# Fitting a minibinder to an FAD-dependent oxidoreductase

The surface this binder covers mixes exposed aromatic and aliphatic side chains with scattered acidic ones. It belongs to an FAD-dependent oxidoreductase from Bacillota, and the binder is a helical miniprotein of 79 residues.

Target sequence: MTDIIIIGGGPAGMTAALYALRAGKKVLILEKENFGGQIADSPRLENYPSIKEISGLDWASNLYEQISDLGAEFELEDVLNIKKEGNIFKVTTNYGIHESKAVIIANGVRHRRINAKNEDKFLGHGVSYCAICDGAFYKDQEVFLVGDGNTAVQYALLLSNYCTKVHVVTLFDKFFADKIIVDRLLAKENITVRHNFNLVELNGDKELKEITFEDTKTKELTAFKTNALFVAIGQIPDNEKFLPLVELDKGYILTDDEMRTKTPGLFAIGDTRKKTVRQLVTALNDASIAALNAVDLMD

Starting binder: QKYLSPEFREKLFKFNKFFLQVPIKQARRRNEEKGKKNPLGLTEEQIKKLVKRVKKRFHAASDELAEEIVRKIVEEFNQ

The predicted pose of the binder on its target:
Amino acid sequence: MTDIIIIGGGPAGMTAALYALRAGKKVLILEKENFGGQIADSPRLENYPSIKEISGLDWASNLYEQISDLGAEFELEDVLNIKKEGNIFKVTTNYGIHESKAVIIANGVRHRRINAKNEDKFLGHGVSYCAICDGAFYKDQEVFLVGDGNTAVQYALLLSNYCTKVHVVTLFDKFFADKIIVDRLLAKENITVRHNFNLVELNGDKELKEITFEDTKTKELTAFKTNALFVAIGQIPDNEKFLPLVELDKGYILTDDEMRTKTPGLFAIGDTRKKTVRQLVTALNDASIAALNAVDLMD
Amino acid sequence: QKYLSPEFREKLFKFNKFFLQVPIKQARRRNEEKGKKNPLGLTEEQIKKLVKRVKKRFHAASDELAEEIVRKIVEEFNQ
Repeated sequence: MTDIIIIGGGPAGMTAALYALRAGKKVLILEKENFGGQIADSPRLENYPSIKEISGLDWASNLYEQISDLGAEFELEDVLNIKKEGNIFKVTTNYGIHESKAVIIANGVRHRRINAKNEDKFLGHGVSYCAICDGAFYKDQEVFLVGDGNTAVQYALLLSNYCTKVHVVTLFDKFFADKIIVDRLLAKENITVRHNFNLVELNGDKELKEITFEDTKTKELTAFKTNALFVAIGQIPDNEKFLPLVELDKGYILTDDEMRTKTPGLFAIGDTRKKTVRQLVTALNDASIAALNAVDLMD
Repeated sequence: QKYLSPEFREKLFKFNKFFLQVPIKQARRRNEEKGKKNPLGLTEEQIKKLVKRVKKRFHAASDELAEEIVRKIVEEFNQ
């Protein structure tokens, strides 16, 4: 029987596994899509102390190898619900039921939707959420990028190496990203920035051909011909499947300062819980605390 | 997609080598559970599922490129 089930294979989940495994516990990590989570989409991490820079993929791969060497069990399964029966958790997935003494919810967040006309029609046909995945396929083309955070700025910089022009569009009048990378973006000759535009419609045939923005101040509509739109507009939680064992605040899981939910033996960590600062190191801090508290329950 | 630089092709391979290691291990375990004589040899159906995973993350990749990547990675894990 597994001691601790971890739901989510991103940085928080894998770090919780590290601490639980070092405490001699049997750990199963359940991931819906890709181990490494969204950190693997970051082309360059510069804000992890003691390492000047590292790709997100290398960072995730190093941690995966570390916990694999310690005996972590990995499964690609979609968690559908959790139940607690006595002191045992039953985690139901699309492939079966797993049991454990404790559960750590580390399922992260999902991409925020644009809410533009036809946004789903062109996914994979001109629309991408991952510049490192798809950017080079648009070599020597002009591309659009919507977003204003660290990910958006990093995507713009990456795309500028492949594309003849990168048109960055933000909803507000500024970026919400680290100044050092914003300064790099603004120094690039083939990046243009348009503030105060809202993407409202995508058009084309089978492939994307046109995008339409609304000026947020004047309400004037402007259409641009393009075959490529990259989207980096943030994340939202996806936690309703854990009800009623957790409480949610705008979809985020409520915990105390020790990562405990209202249900004894159930913890939530990282971007999926209610907190003010969502960064790599704050997710790792959550993870270490939750893992060691879960271990204490068993000892 | 024949025009992708060798450097970008290597990045695609590196990404997918990381992302496919769990699905490949899972597919091999399923083969062992079925008592197959060569559980390391993935079926064409299993290969097709891995190709879909590559394209889900790399939306712009062609079927041919995704299959090339998958088969190369599976071959490397046999070593």

At the start, binder helix 1 lies across target F35, L57 and Y64, helix 2 reaches target E33 and D41, and the following loop meets target D134 and F137. Every structure and every effect on binding here comes from computation, not experiment. Each step applies its swaps to the best design so far.

## Helix 1 and its surroundings

Step 1. What does P23Y/H59K do?

Result: The pair is predicted to impair binding and is dropped. Binder Y23 keeps proline's contact with target L76 and adds a hydrogen bond to the backbone of target E33, while binder K59 preserves histidine's contacts. These contacts do not explain the decline.

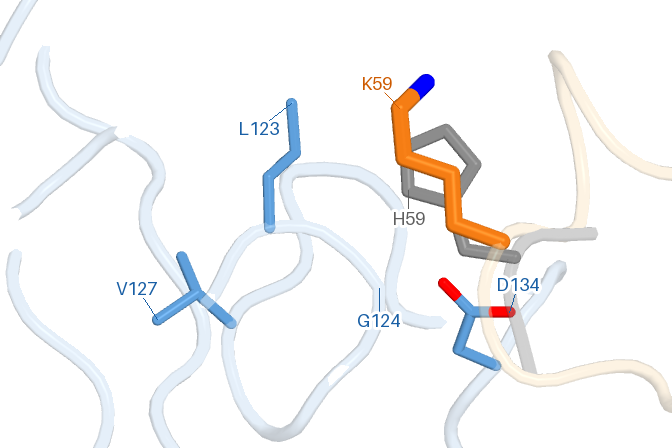
H59K beside target L123, G124 and D134, with the old side chain gray, the new one orange and target residues blue. Throughout, dashed lines are the polar contacts of just the one model drawn; only those that persist from model to model count as bonds in the text.

Step 2. How does F18S/V22F/R53N/F58H fare?

Result: The modelled interaction gets much weaker, so the starting design stays. The variant cannot be placed reliably on the target. Beforehand, binder F18 nestles among target F35, G36, L57, A60, S61 and Y64. Serine could hardly fill that space, a plausible cause, though the other swaps may contribute.

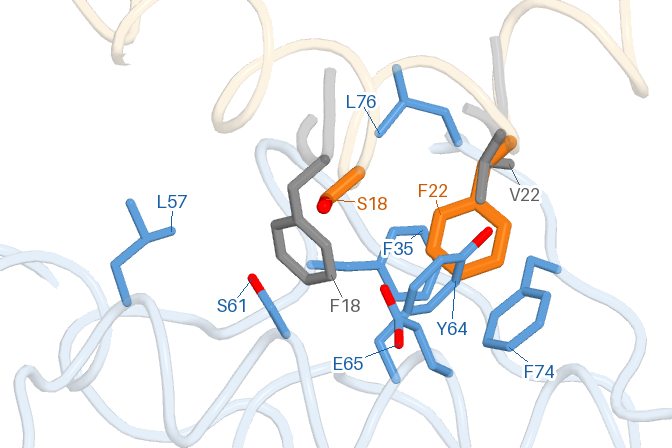
V22F and F18S near target F35, L57, Y64 and F74.

Step 3. What follows from Q21R/V22I?

Result: These swaps are predicted to weaken binding and are set aside. Binder R21 stays against target Y64 and gains a salt bridge to target E65. Binder I22 loses valine's contact with target L76, so the larger branched side chain may fit less well.

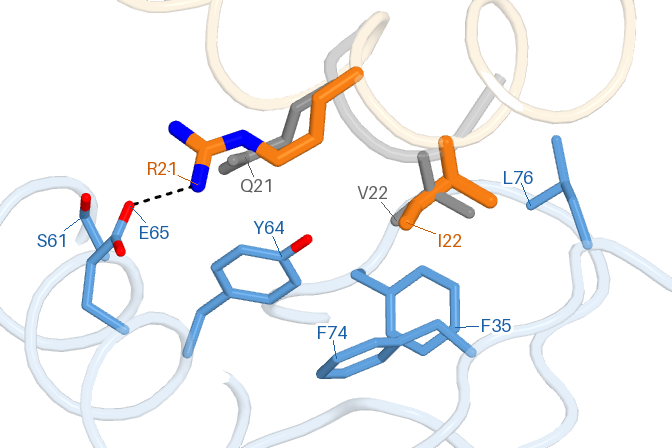
V22I and Q21R with target Y64, E65 and L76.

Step 4. How does L4F/Q26F affect binding?

Result: The modelled interaction gets weaker, and neither swap is kept. Binder position 4 touches target F137 either way. Binder F26 trades glutamine's hydrogen bond to target E75 for contact with target Y95, perhaps a poor exchange beside an acidic group.

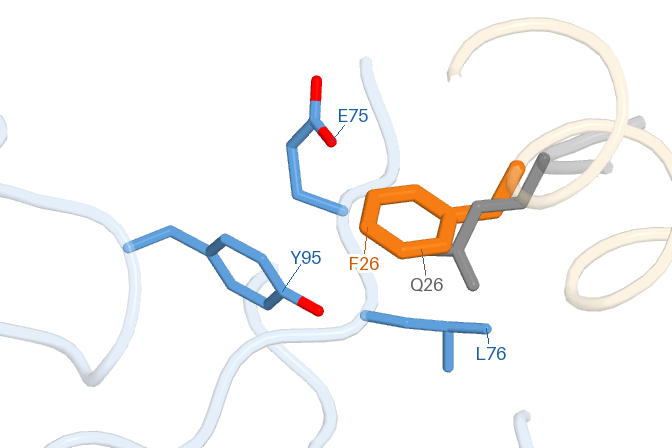
Q26F beside target E75, L76 and Y95.

Step 5. What happens with F8K/F18R/K56Q/A60R?

Result: The set is predicted to impair binding severely and is discarded. No trustworthy bound arrangement emerges. Binder F8, F18 and A60 all originally touch nonpolar target groups, where long, charged side chains are probably costly. Binder K56 only grazes target E33 before the swap.

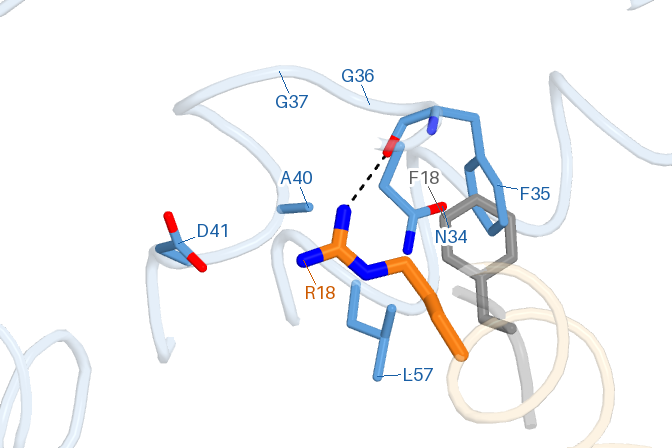
F18R among target F35, G36, D41 and L57.

## The loop after helix 2

Step 6. What is the effect of H59S?

Result: This swap is predicted to improve binding and joins the best design so far. Binder S59 gives up histidine's contact with target L123, keeps the backbone hydrogen bond to target D134, and adds another through its side chain. A small hydroxyl suits a nearby carboxylate, which likely explains the gain.

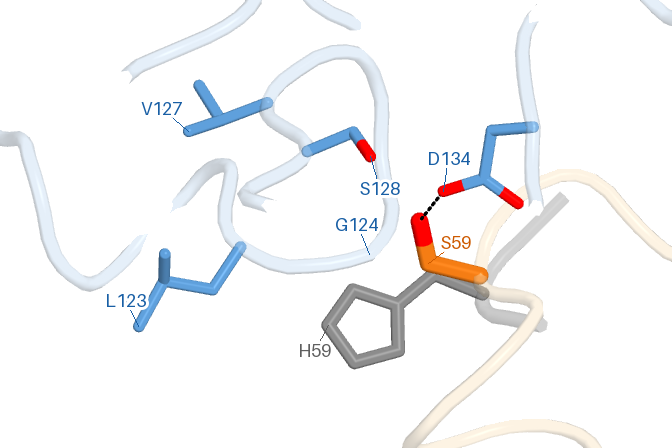
H59S next to target L123, G124 and D134.

Step 7. How does F15I/Q21R/K48Q/S59P compare?

Result: Predicted binding weakens, so the step 6 design stays. Binder P59 loses both hydrogen bonds to target D134, a likely cause, since proline has neither a backbone NH nor a hydroxyl. Binder I15 also loses contact with target I132, and binder R30 its salt bridge to target E77.

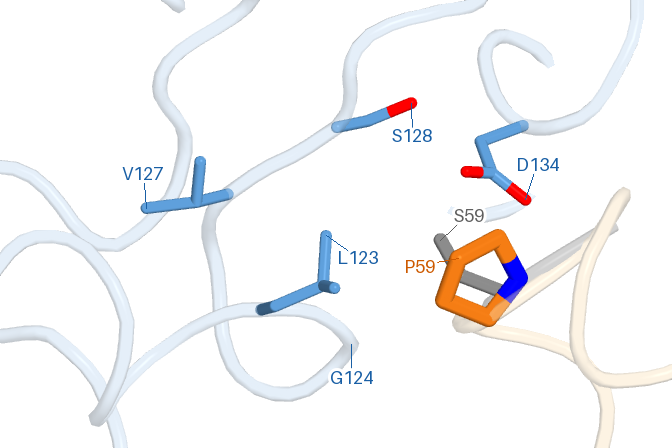
S59P with target L123, G124 and D134.

Step 8. What comes of R57K/F58S?

Result: The modelled interaction gets stronger, and both swaps carry forward. Binder K57 retains arginine's salt bridge to target D41. Binder S58 only brushes target C133, where phenylalanine rests before the swap, and binder L12 and F15 now reach that cysteine. Removing the ring may let helix 1 settle closer, though neither swap is tested alone.

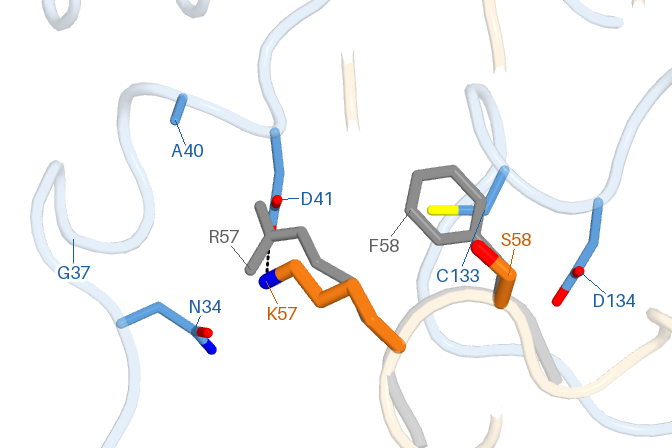
R57K and F58S near target D41, C133 and D134.

## Around target C133 and F137

Step 9. What does F15I do alone?

Result: Predicted binding is essentially unchanged, and the swap is not kept. Binder I15 loses contact with target C130 but holds target L57, I132 and C133. A branched aliphatic side chain apparently serves this hydrophobic patch about as well as a ring.

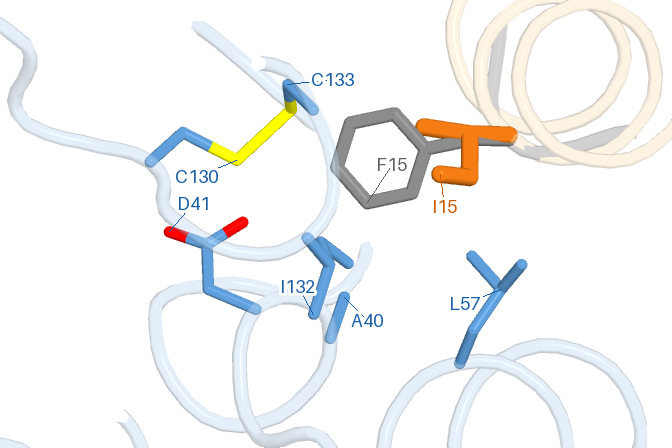
F15I among target L57, C130, I132 and C133.

Step 10. How does the design respond to A60Q?

Result: The modelled interaction stays about level, so alanine remains. Binder Q60 keeps the backbone hydrogen bond to target D134, reaches target G124 and forms a hydrogen bond to target Y138. The cost of ordering a flexible polar side chain may offset these additions.

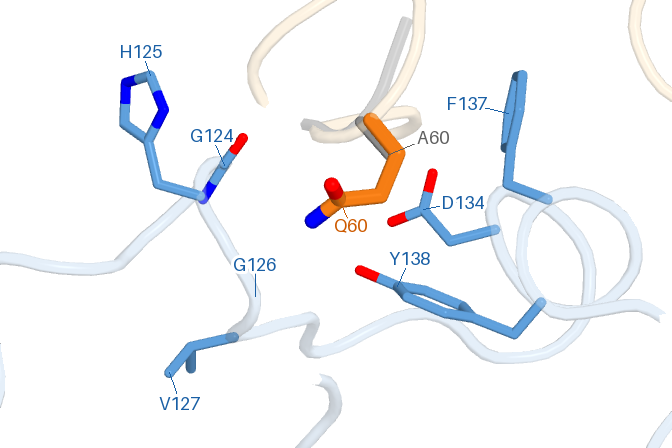
A60Q beside target D134, F137 and Y138.

Step 11. What about Q1S?

Result: The swap is predicted to impair binding and is left out. Neither residue at binder position 1 has a lasting target contact in this design. Binder R30 loses a salt bridge to target E75, but the local contacts offer no explanation.

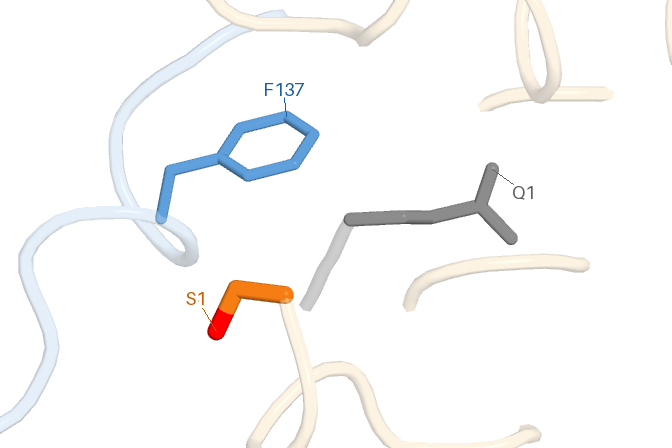
Q1S near target F137, with the old binder laid onto the new pose.

## The target-facing side of helix 1 and nearby loops

Step 12. Where does K2R/L4S/F8L/F19Q lead?

Result: The modelled interaction gets weaker, leaving the step 8 design in place. Binder S4 and L8 let go of target F137, and binder R2 touches it but lacks lysine's hydrogen bond to its backbone. Binder Q19 exchanges contact with target A40 for a hydrogen bond to the backbone of target F35. Reduced hydrophobic coverage may outweigh that new bond.

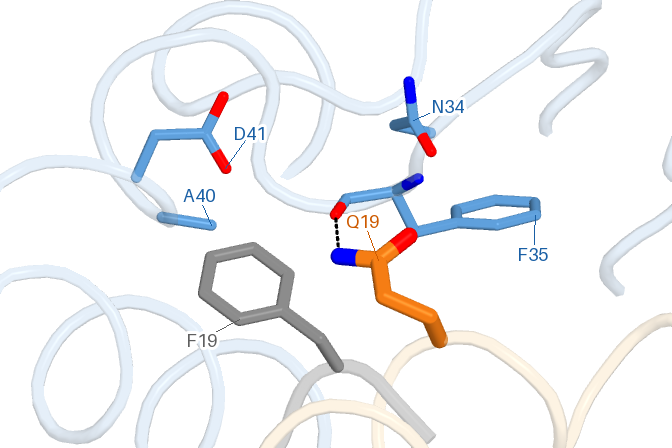
F19Q with target N34, F35 and A40.

Step 13. Where does Q1S/F8D/F15I/F19I lead?

Result: The combination is predicted to strengthen binding and becomes the best design so far. Binder D8 leaves target F137, stays against target A136 and gains a hydrogen bond to target Y162, whose hydroxyl can donate to a carboxylate. Binder L12 now touches target F137, perhaps standing in for the lost ring. Binder I15 and I19 give up target C130 and A40, respectively, while binder S1 just skims target F137.

Since Q1S alone impairs predicted binding and F15I alone is neutral, F8D and F19I are tempting explanations, but the swaps may depend on one another.

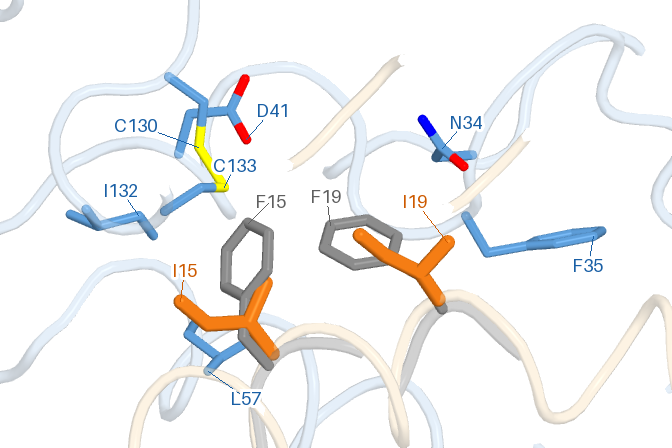
F15I and F19I near target N34, L57, I132 and C133.

Step 14. What does A61L do?

Result: Predicted binding hardly moves, and alanine is retained. Both side chains rest against target F137, and leucine's extra bulk finds no new partner.

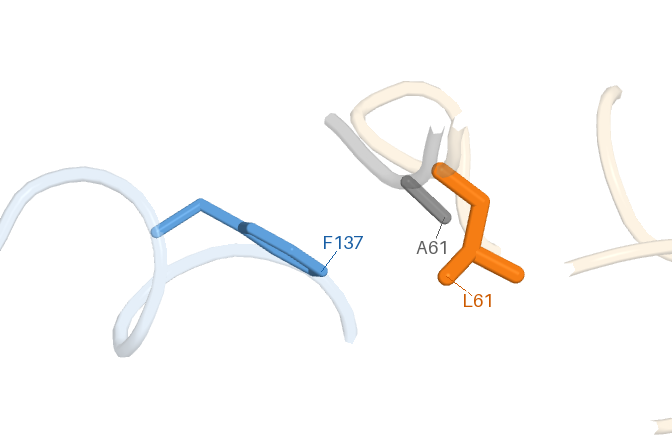
A61L beside target F137.

Step 15. How does F18Y/Q26M fare?

Result: The pair is predicted to weaken binding greatly and is rejected. Binder Y18 forms a hydrogen bond to the backbone of target F35 but loses contact with target G36. Binder M26 lacks glutamine's hydrogen bonds to target E75 and the target L76 backbone, and binder R30 loses its salt bridges to target E75 and E77. A crowded hydroxyl, the broken polar network, or both could be responsible.

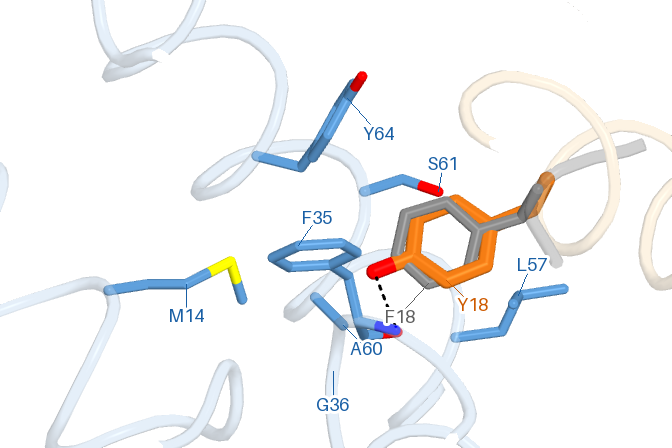
F18Y among target F35, G36, L57 and Y64.

## The whole interface

The best design overall comes from step 13. It carries Q1S/F8D/F15I/F19I/R57K/F58S/H59S, has a confidently modelled interface, and is predicted to bind far better than the start.

Final binder: SKYLSPEDREKLFKINKFILQVPIKQARRRNEEKGKKNPLGLTEEQIKKLVKRVKKKSSAASDELAEEIVRKIVEEFNQ

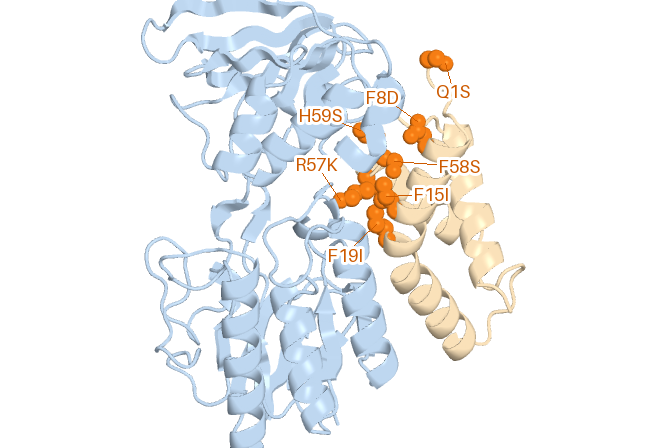
The final complex, with the target pale blue, the binder pale orange and side chains that differ from the start as orange spheres.

The predictions favor a hydrophobic centre on helix 1: binder F18 against target F35, L57 and Y64, a compact V22 beside it, and isoleucine or phenylalanine at binder position 15. Nonpolar binder residues L4, L12, A60, A61 and L65 cover target F137, with no predicted gain from the larger side chains tried alone at 60 and 61.

Around this centre, they favor polar partners for the target's acids. Binder K14 pairs with target D58, binder K57 with target D41, and binder Q26, R29 and R30 with the target's E75 to E77 strand. The clearest single gain is serine at binder position 59, which offers both backbone and hydroxyl to target D134. A small S58 and a hydrogen-bonding D8 on the binder are supported only in combination with other swaps.

The predictions argue against replacing binder F18, making position 26 nonpolar or putting proline at 59, although each warning rests on steps with several swaps. They also caution against giving up established contacts for an extra hydrogen bond or salt bridge, since several variants gain one and are still predicted to bind more weakly.